Antibody variants against an IS891/IS1136/IS1341 transposase

This site on the IS891/IS1136/IS1341 transposase from Oscillatoriophycideae posed a problem of mixed chemistry. A loop with exposed backbone ran into a helix carrying both positive and negative charges, while a second helical stretch presented glutamines alongside leucines. An antibody Fv had to cover the nonpolar patches while finding partners for the polar groups it took out of water.

Target sequence: MLAKSFGCARWFYNYALNLTSETYKQTGKGLSRNEIIKLLPSLKKEYEWLSEVPSQVLQQAALNLSSAFLNFFEGRAKYPNFKKKALRYPLC

Starting Fv: VH: QITLKESGPTLVKPTQTLTLTCTFSGFSLESYGIEISWIRQPPGKALEWLASIMRKRPGSNNPSLKSRLTVTKDTSKNQVVLTMTNMDPVDTATYYCARTDEKYSPLSGMDVWGQGTLVTVSS VL: DIQMTQSPSSLSTSVGDRVTITCRASQGISKVLAWYQQKPGKAPKLLIYAASKLQSGVASRFSGSGSGTDFTFTISSLQPEDVATYFCQQSFGLLPTFGQGTKLEIK

Modelled complex:
């Protein structure tokens, strides 16, 4: 259960990072934490296995990503990287 | 200077639809990290979050109120509109709009509130 | 949904006293918690965000602490103008929720 939750959190982080990168290209700004967490209802309909993960794990992933972008925008860090994973995806 | 102000009817009858407008100034809803929320407070009771809207997402609604709520925006007028259908006397409350700004922190609270408008639902 | 349980419901104390109010979240919310002051007939005013960060323009006698599920709000020395109801609020989850409030009065 815990390892599966980390895998799903990593998947969601990477999904949100990709979408944020596209928004950044179009507008010069990424997505905020509130925008990221509001992806979850639609994603859980499309990827039902996300519903098996405790909500707080997915919400923590959104906080981690939004913090990474804030650090980048303030010059404290490089552009966020996708989180590394073993070869098999998208099954958390 | 950042301001928000709620406007709309103060008395509605049961079953009618309530429409409230939040007019704001001093910022743009199209800016990064801005969210406008609607919150209500029945007399003497706790605050309840109703709905919110941001620059690139459809509005989000409190699931306990199901499809009764619609939130829309008109960014050219600096307005956000709440529509609430099938009003009932239990919906009597002061209705607020409030801003969250995540520009400096993803953990920000609602830093600016309108003065609120009391909406009474009565025959 | 994340429930916020606030304690005490009311408190009566003297000017100059230290005031402590607590909130407990039904699940972990990291530090995504805010404290508000509300005077009768007025909108809430944000005092503390991120559990412990003082909002700009807010007096330094107000402070907050905690992470996870247990949070504390403190007024170091109560002033007459601090008579109000105080609320905590989480926004970690999709549905922001508020504590029921603590009514603070002066003896």

All structures and changes in binding were computed, and none was checked by experiment. Antibody residues carry the prefix VH or VL and are numbered sequentially along each chain; residues without a prefix belong to the target. Each candidate was made from, and compared with, the best design so far, called the template.

1. The candidate bearing VH L107W was predicted to underperform the template by a wide margin. The leucine, in CDR-H3, had rested against L63, and with tryptophan the complex could not be modelled reliably. The indole was probably too bulky for this leucine-to-leucine contact.

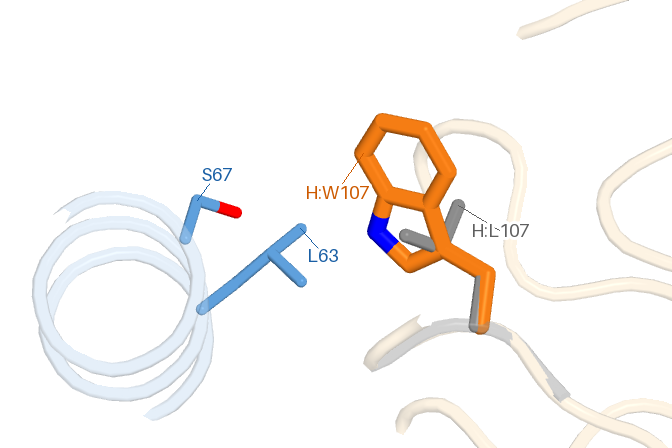
VH L107W near target L63 and S67, with the old side chain in gray, the new one in orange and target residues in blue. Throughout, dashed lines are the polar contacts of just the one model drawn; the text counts only contacts that most of the models share.

2. By the model's reckoning, VH R57Y with VL V32E made a much weaker binder. The CDR-H2 arginine had only grazed L39, and the CDR-L1 valine had brushed R33 and L63. The double mutant found no convincing placement. Such faint contacts did not explain the loss, and neither mutation could be singled out.

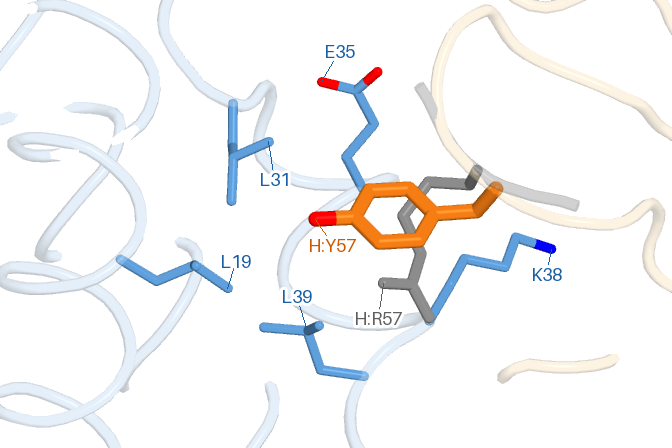
VH R57Y with target L19, L31, E35, K38 and L39.

3. VH Y32L was computed to be highly detrimental to binding. This CDR-H1 tyrosine had lain along the target loop, across K29, G30, L31 and S32, and leucine left the binding mode uncertain. A branched aliphatic group presumably could not cover that stretch as a flat ring did.

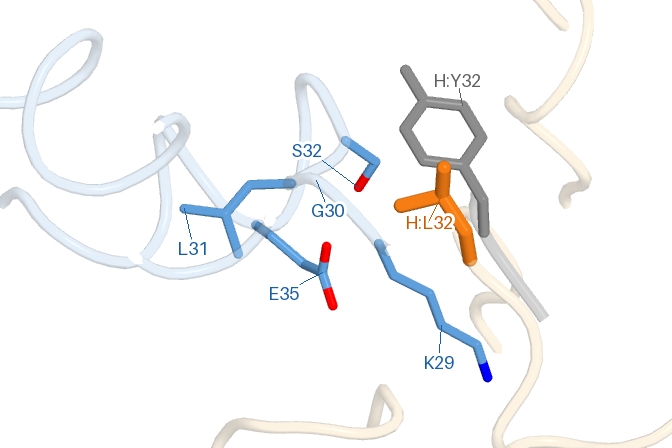
VH Y32L beside target K29, G30, L31 and S32.

4. With VH K56Y and VL S30D, predicted binding got better. In CDR-H2, a lysine that hardly reached T23 and E35 gave way to a tyrosine packed against L31. In CDR-L1, the serine had only skimmed Q60 and L63, whereas aspartate hydrogen-bonded to Q60 and leaned on L63. Either firmer contact could have supplied the gain, and both mutations entered the template.

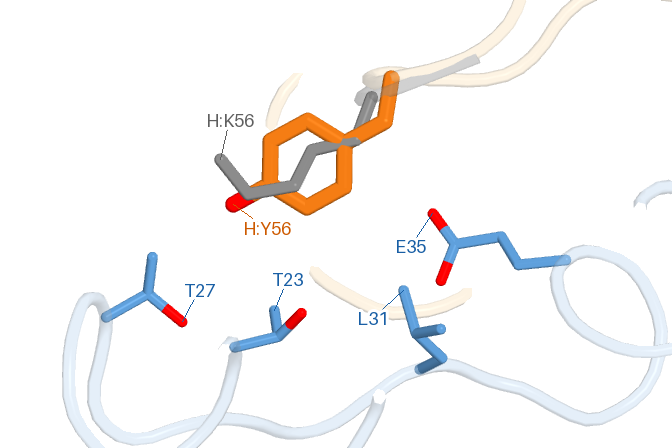
VH K56Y among target T23, T27, L31 and E35.

5. The computed outcome for VH Y32Q was a large loss against the new template. Without the tyrosine spanning K29 to S32, no dependable complex emerged. Since polar glutamine and nonpolar leucine both fared badly, the loop seemed to need the broad aromatic side chain.

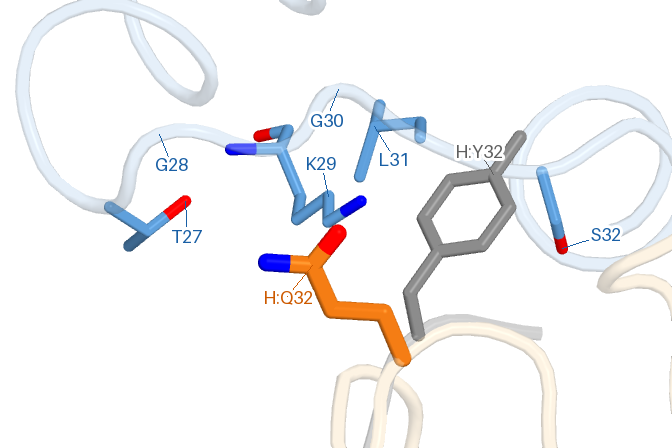
VH Y32Q, laid onto the template's pose, with target T27 through S32.

6. The candidate carrying VH L107I and VL F92Y fell far short of the template in the prediction. Isoleucine still met L63. The CDR-L3 tyrosine kept the phenylalanine's packing on Q56, Q59 and Q60 and added a hydrogen bond to Q60, but its backbone no longer bonded to R33. VH E102 and VH P106 also lost contacts with R33. Two conservative mutations had apparently loosened the hold on that arginine, though their separate shares were unknown.

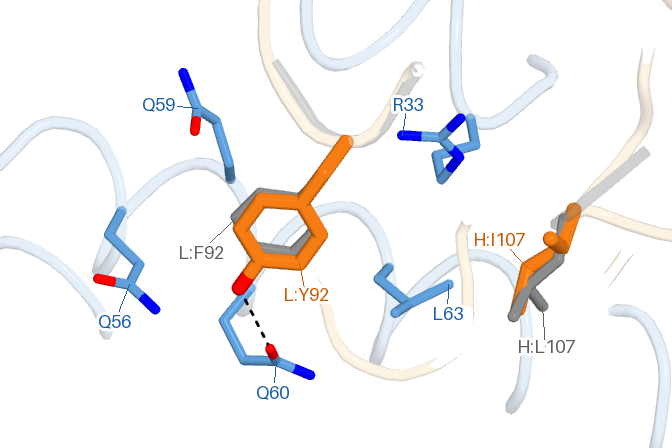
VL F92Y and VH L107I with target R33, Q56, Q59, Q60 and L63.

7. VL Q27M with VL G93Y was modelled as a weaker binder. The glutamine had packed and hydrogen-bonded with Q56, while methionine found no lasting partner. Tyrosine covered S55, Q56 and Q59, where glycine had scarcely met I37 and Q59. Elsewhere, VH R57 settled against L39 and VH E102 lost its bond to the R33 backbone. The added packing seemingly did not repay the lost hydrogen bonds.

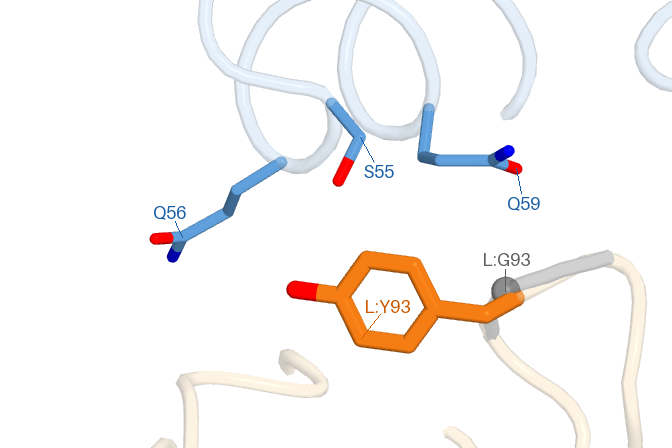
VL G93Y beside target S55, Q56 and Q59.

8. VH R55Y was predicted to be severely damaging. This CDR-H2 arginine had tied loop to helix, donating a hydrogen bond to the G30 backbone and forming a salt bridge with target E35. The tyrosine variant could not be placed with confidence, plausibly because a neutral phenol could not do both jobs.

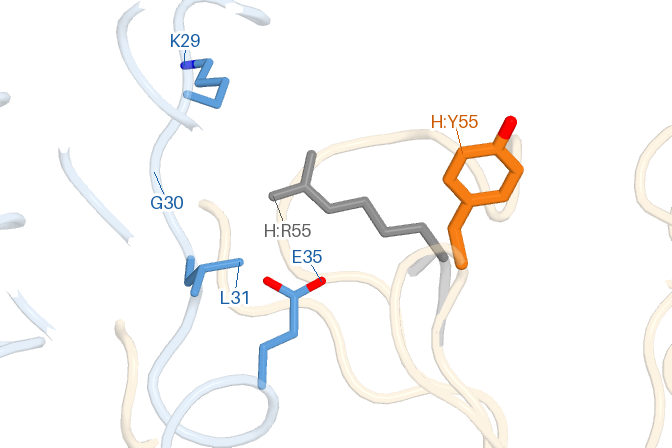
VH R55Y, laid onto the template's pose, with target K29, G30, L31 and E35.

9. As for VL S91E, modelled binding got much worse, and no clear binding mode remained. The serine had bonded to R33 through its backbone, which glutamate could also do in principle. Despite its complementary charge, the longer side chain may have lacked room and displaced that backbone.

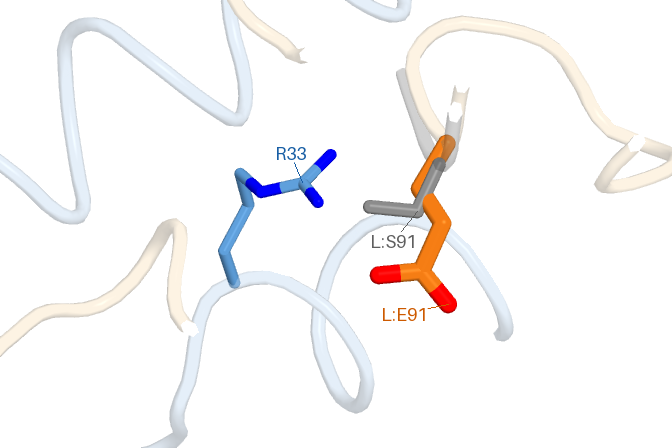
VL S91E, laid onto the template's pose, with target R33.

10. The predicted result for VL G93S was a wash. Like glycine, serine made only glancing contact with I37 and Q59, so a small side chain appeared tolerable without adding anything. The template kept its glycine.

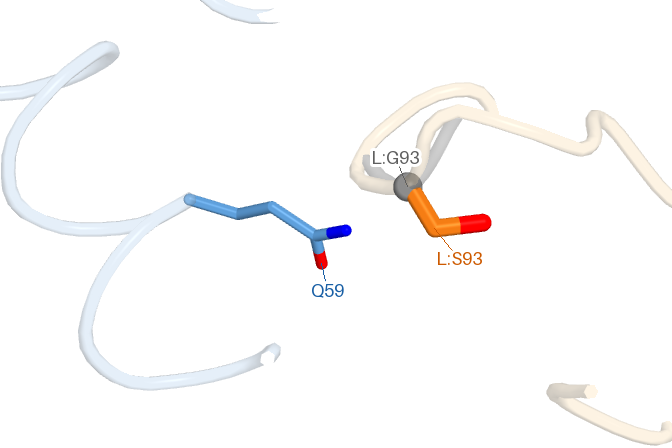
VL G93S near target Q59.

11. The candidate with VL L94E underperformed the template in the calculation. This CDR-L3 leucine had sat against I37, K38 and P41, and glutamate held no stable contact. Despite the lysine's charge, the patch probably acted as a nonpolar surface, built from isoleucine, proline and the lysine's methylenes.

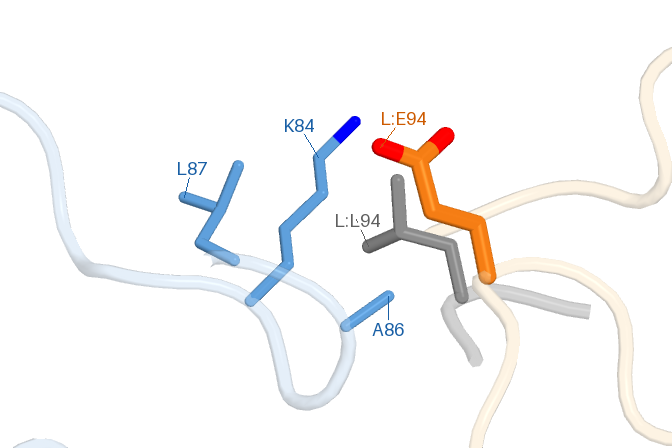
VL L94E, with the template laid onto the candidate's pose, near target K84, A86 and L87.

12. In the model, VH Y104I with VL F92S gave a far weaker binder with no trustworthy placement. The CDR-H3 tyrosine had merely brushed L70, whereas the phenylalanine had covered Q56, Q59 and Q60 and bonded to R33 through its backbone. Losing the VL ring was the likelier cause, but the pairing left that unproven.

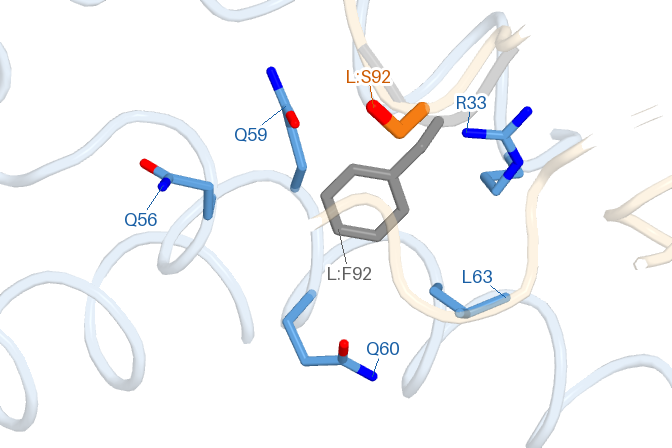
VL F92S with target R33, Q56, Q59, Q60 and L63.

13. VH Y56N with VH K103E was predicted to benefit binding. Asparagine exchanged the tyrosine's packing on L31 for packing and a hydrogen bond with target E35. The CDR-H3 glutamate, like the lysine before it, only grazed L70, although the charge reversal might have suited a site bearing K29 and R33. Their contributions could not be separated, and both were carried forward.

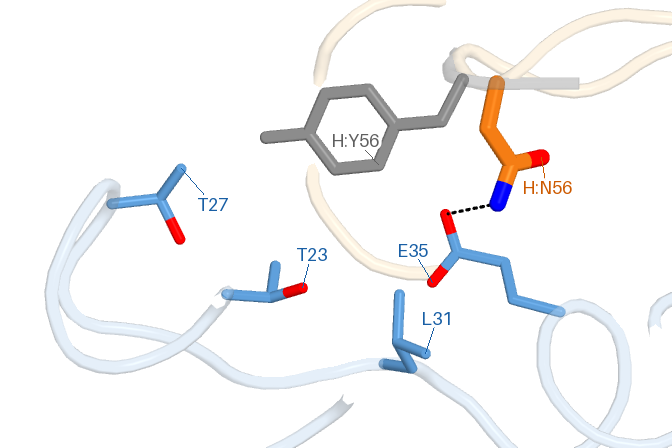
VH Y56N among target T23, T27, L31 and E35.

14. With VH P106E and VL F92N, computed binding dropped sharply. The proline had packed against R33, L63 and S66 and bonded to R33 through its backbone. Glutamate instead lay against S32 and R33, bonding to S66 and the R33 backbone. Asparagine bonded to R33 but gave up the phenylalanine's packing on the glutamines. Elsewhere, VH L107 moved from L63 to R33, VH E102 lost a bond to N34, and target E35 gained contacts with VH G33 and VH R55 while losing its bond to VH N56. The new contacts apparently could not replace the packing along the second helical stretch.

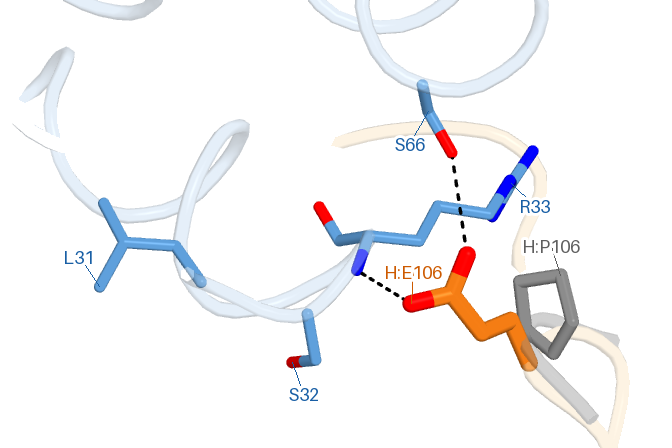
VH P106E, with the template laid onto the candidate's pose, near target L31, S32, R33 and S66.

15. The modelled outcome for VH S52E with VH S60Q was a draw. Glutamate packed and formed a salt bridge with K38, which the serine had hardly touched in this template, and glutamine simply preserved the other serine's contact with K38. The cost of desolvating the charges may have cancelled their attraction. Neither mutation was kept.

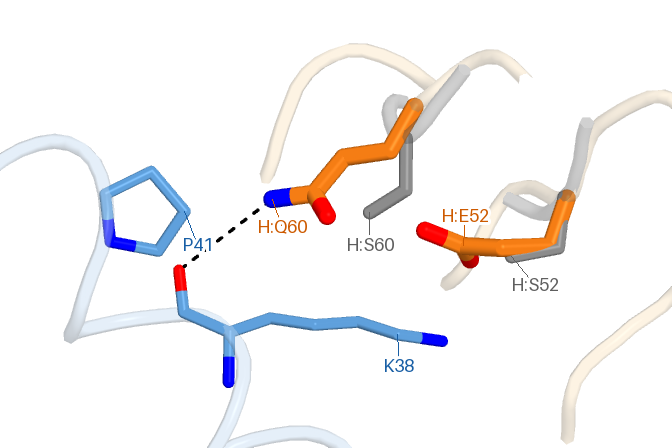
VH S60Q and VH S52E with target K38 and P41.

16. The candidate bearing VH R57V was predicted to outperform the template. The arginine had no persistent target contact by this stage, whereas valine packed against K38. The gain came even though VH N56 lost its hydrogen bond to target E35. A compact nonpolar group probably suited the lysine's aliphatic stem, and removing a nearby positive charge may also have helped. This candidate became the template.

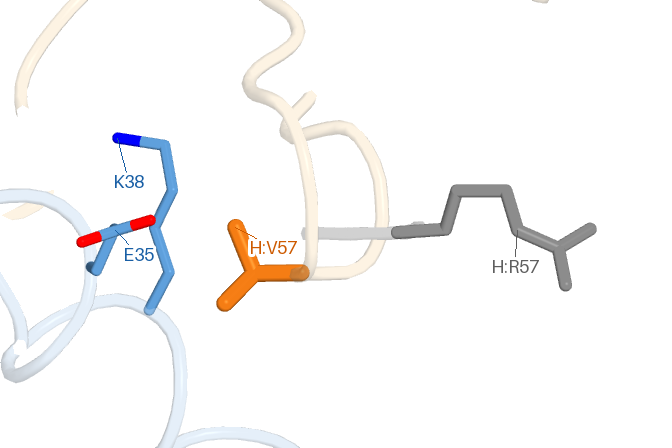
VH R57V with target E35 and K38.

17. VH R55H with VL S91W was computed to be strongly detrimental, leaving the complex poorly defined. Histidine, shorter and mostly neutral, was unlikely to reproduce the arginine's links to G30 and target E35. Tryptophan may have crowded the spot where the serine's backbone met R33. Both positions had been sensitive when mutated alone, so either could have been responsible, and the template stood.

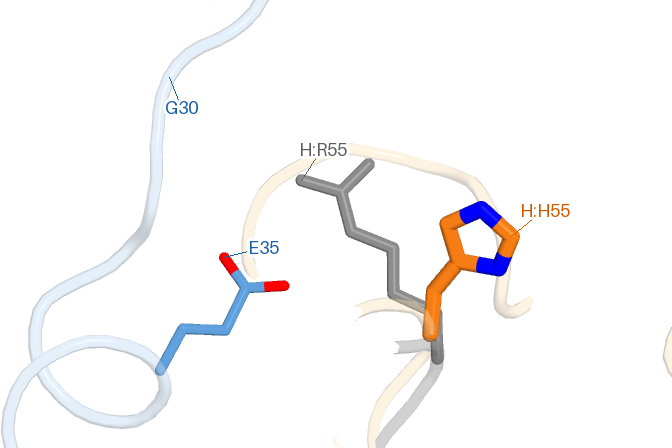
VH R55H with target G30 and E35.

The best design overall was candidate 16, predicted to bind far better than the starting Fv. It differed from the start by VH K56N, VH R57V, VH K103E and VL S30D.

Final Fv: VH: QITLKESGPTLVKPTQTLTLTCTFSGFSLESYGIEISWIRQPPGKALEWLASIMRNVPGSNNPSLKSRLTVTKDTSKNQVVLTMTNMDPVDTATYYCARTDEEYSPLSGMDVWGQGTLVTVSS VL: DIQMTQSPSSLSTSVGDRVTITCRASQGIDKVLAWYQQKPGKAPKLLIYAASKLQSGVASRFSGSGSGTDFTFTISSLQPEDVATYFCQQSFGLLPTFGQGTKLEIK

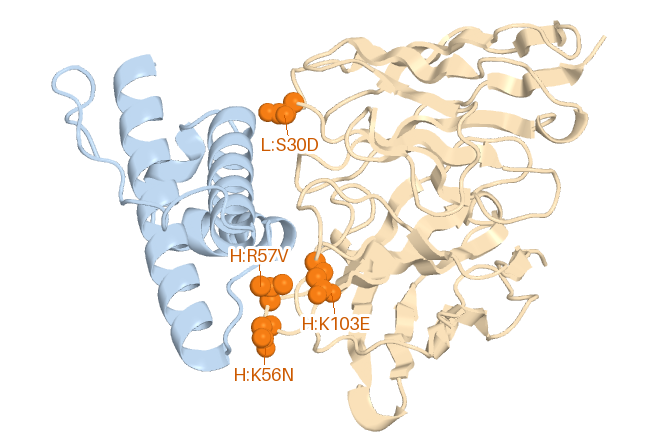
The whole final complex, with the target in pale blue, the binder in pale orange and side chains that differ from the start as orange spheres.

Along the target loop and the adjoining helix, the predictions favored an aromatic ring at VH Y32 and a long cation at VH R55, reaching G30 and target E35. R33 was held by the backbones of VH P106, VL S91 and VL F92, while VH E102 hydrogen-bonded along S32 to N34. In the final model, VH E35 paired with K38 and VH E103 with K29, and VH M54 packed against the helix, though none of these was tested in isolation. Around K38, aliphatic side chains were preferred at VH V57 and VL L94.

On the second helical stretch, the predictions favored phenylalanine at VL 92 over the glutamines and leucine at VH 107 against L63. Short polar residues at VL 30 and VH 56 accompanied gains, each as half of a pair. The changes to avoid were removing the VH 32 ring or the VH 55 arginine, enlarging VL 91 or VH 107, putting an acid at VL 94, and disturbing the hydrogen bonds around R33. Predicted binding improved when loosely engaged positions were changed and that core stayed intact.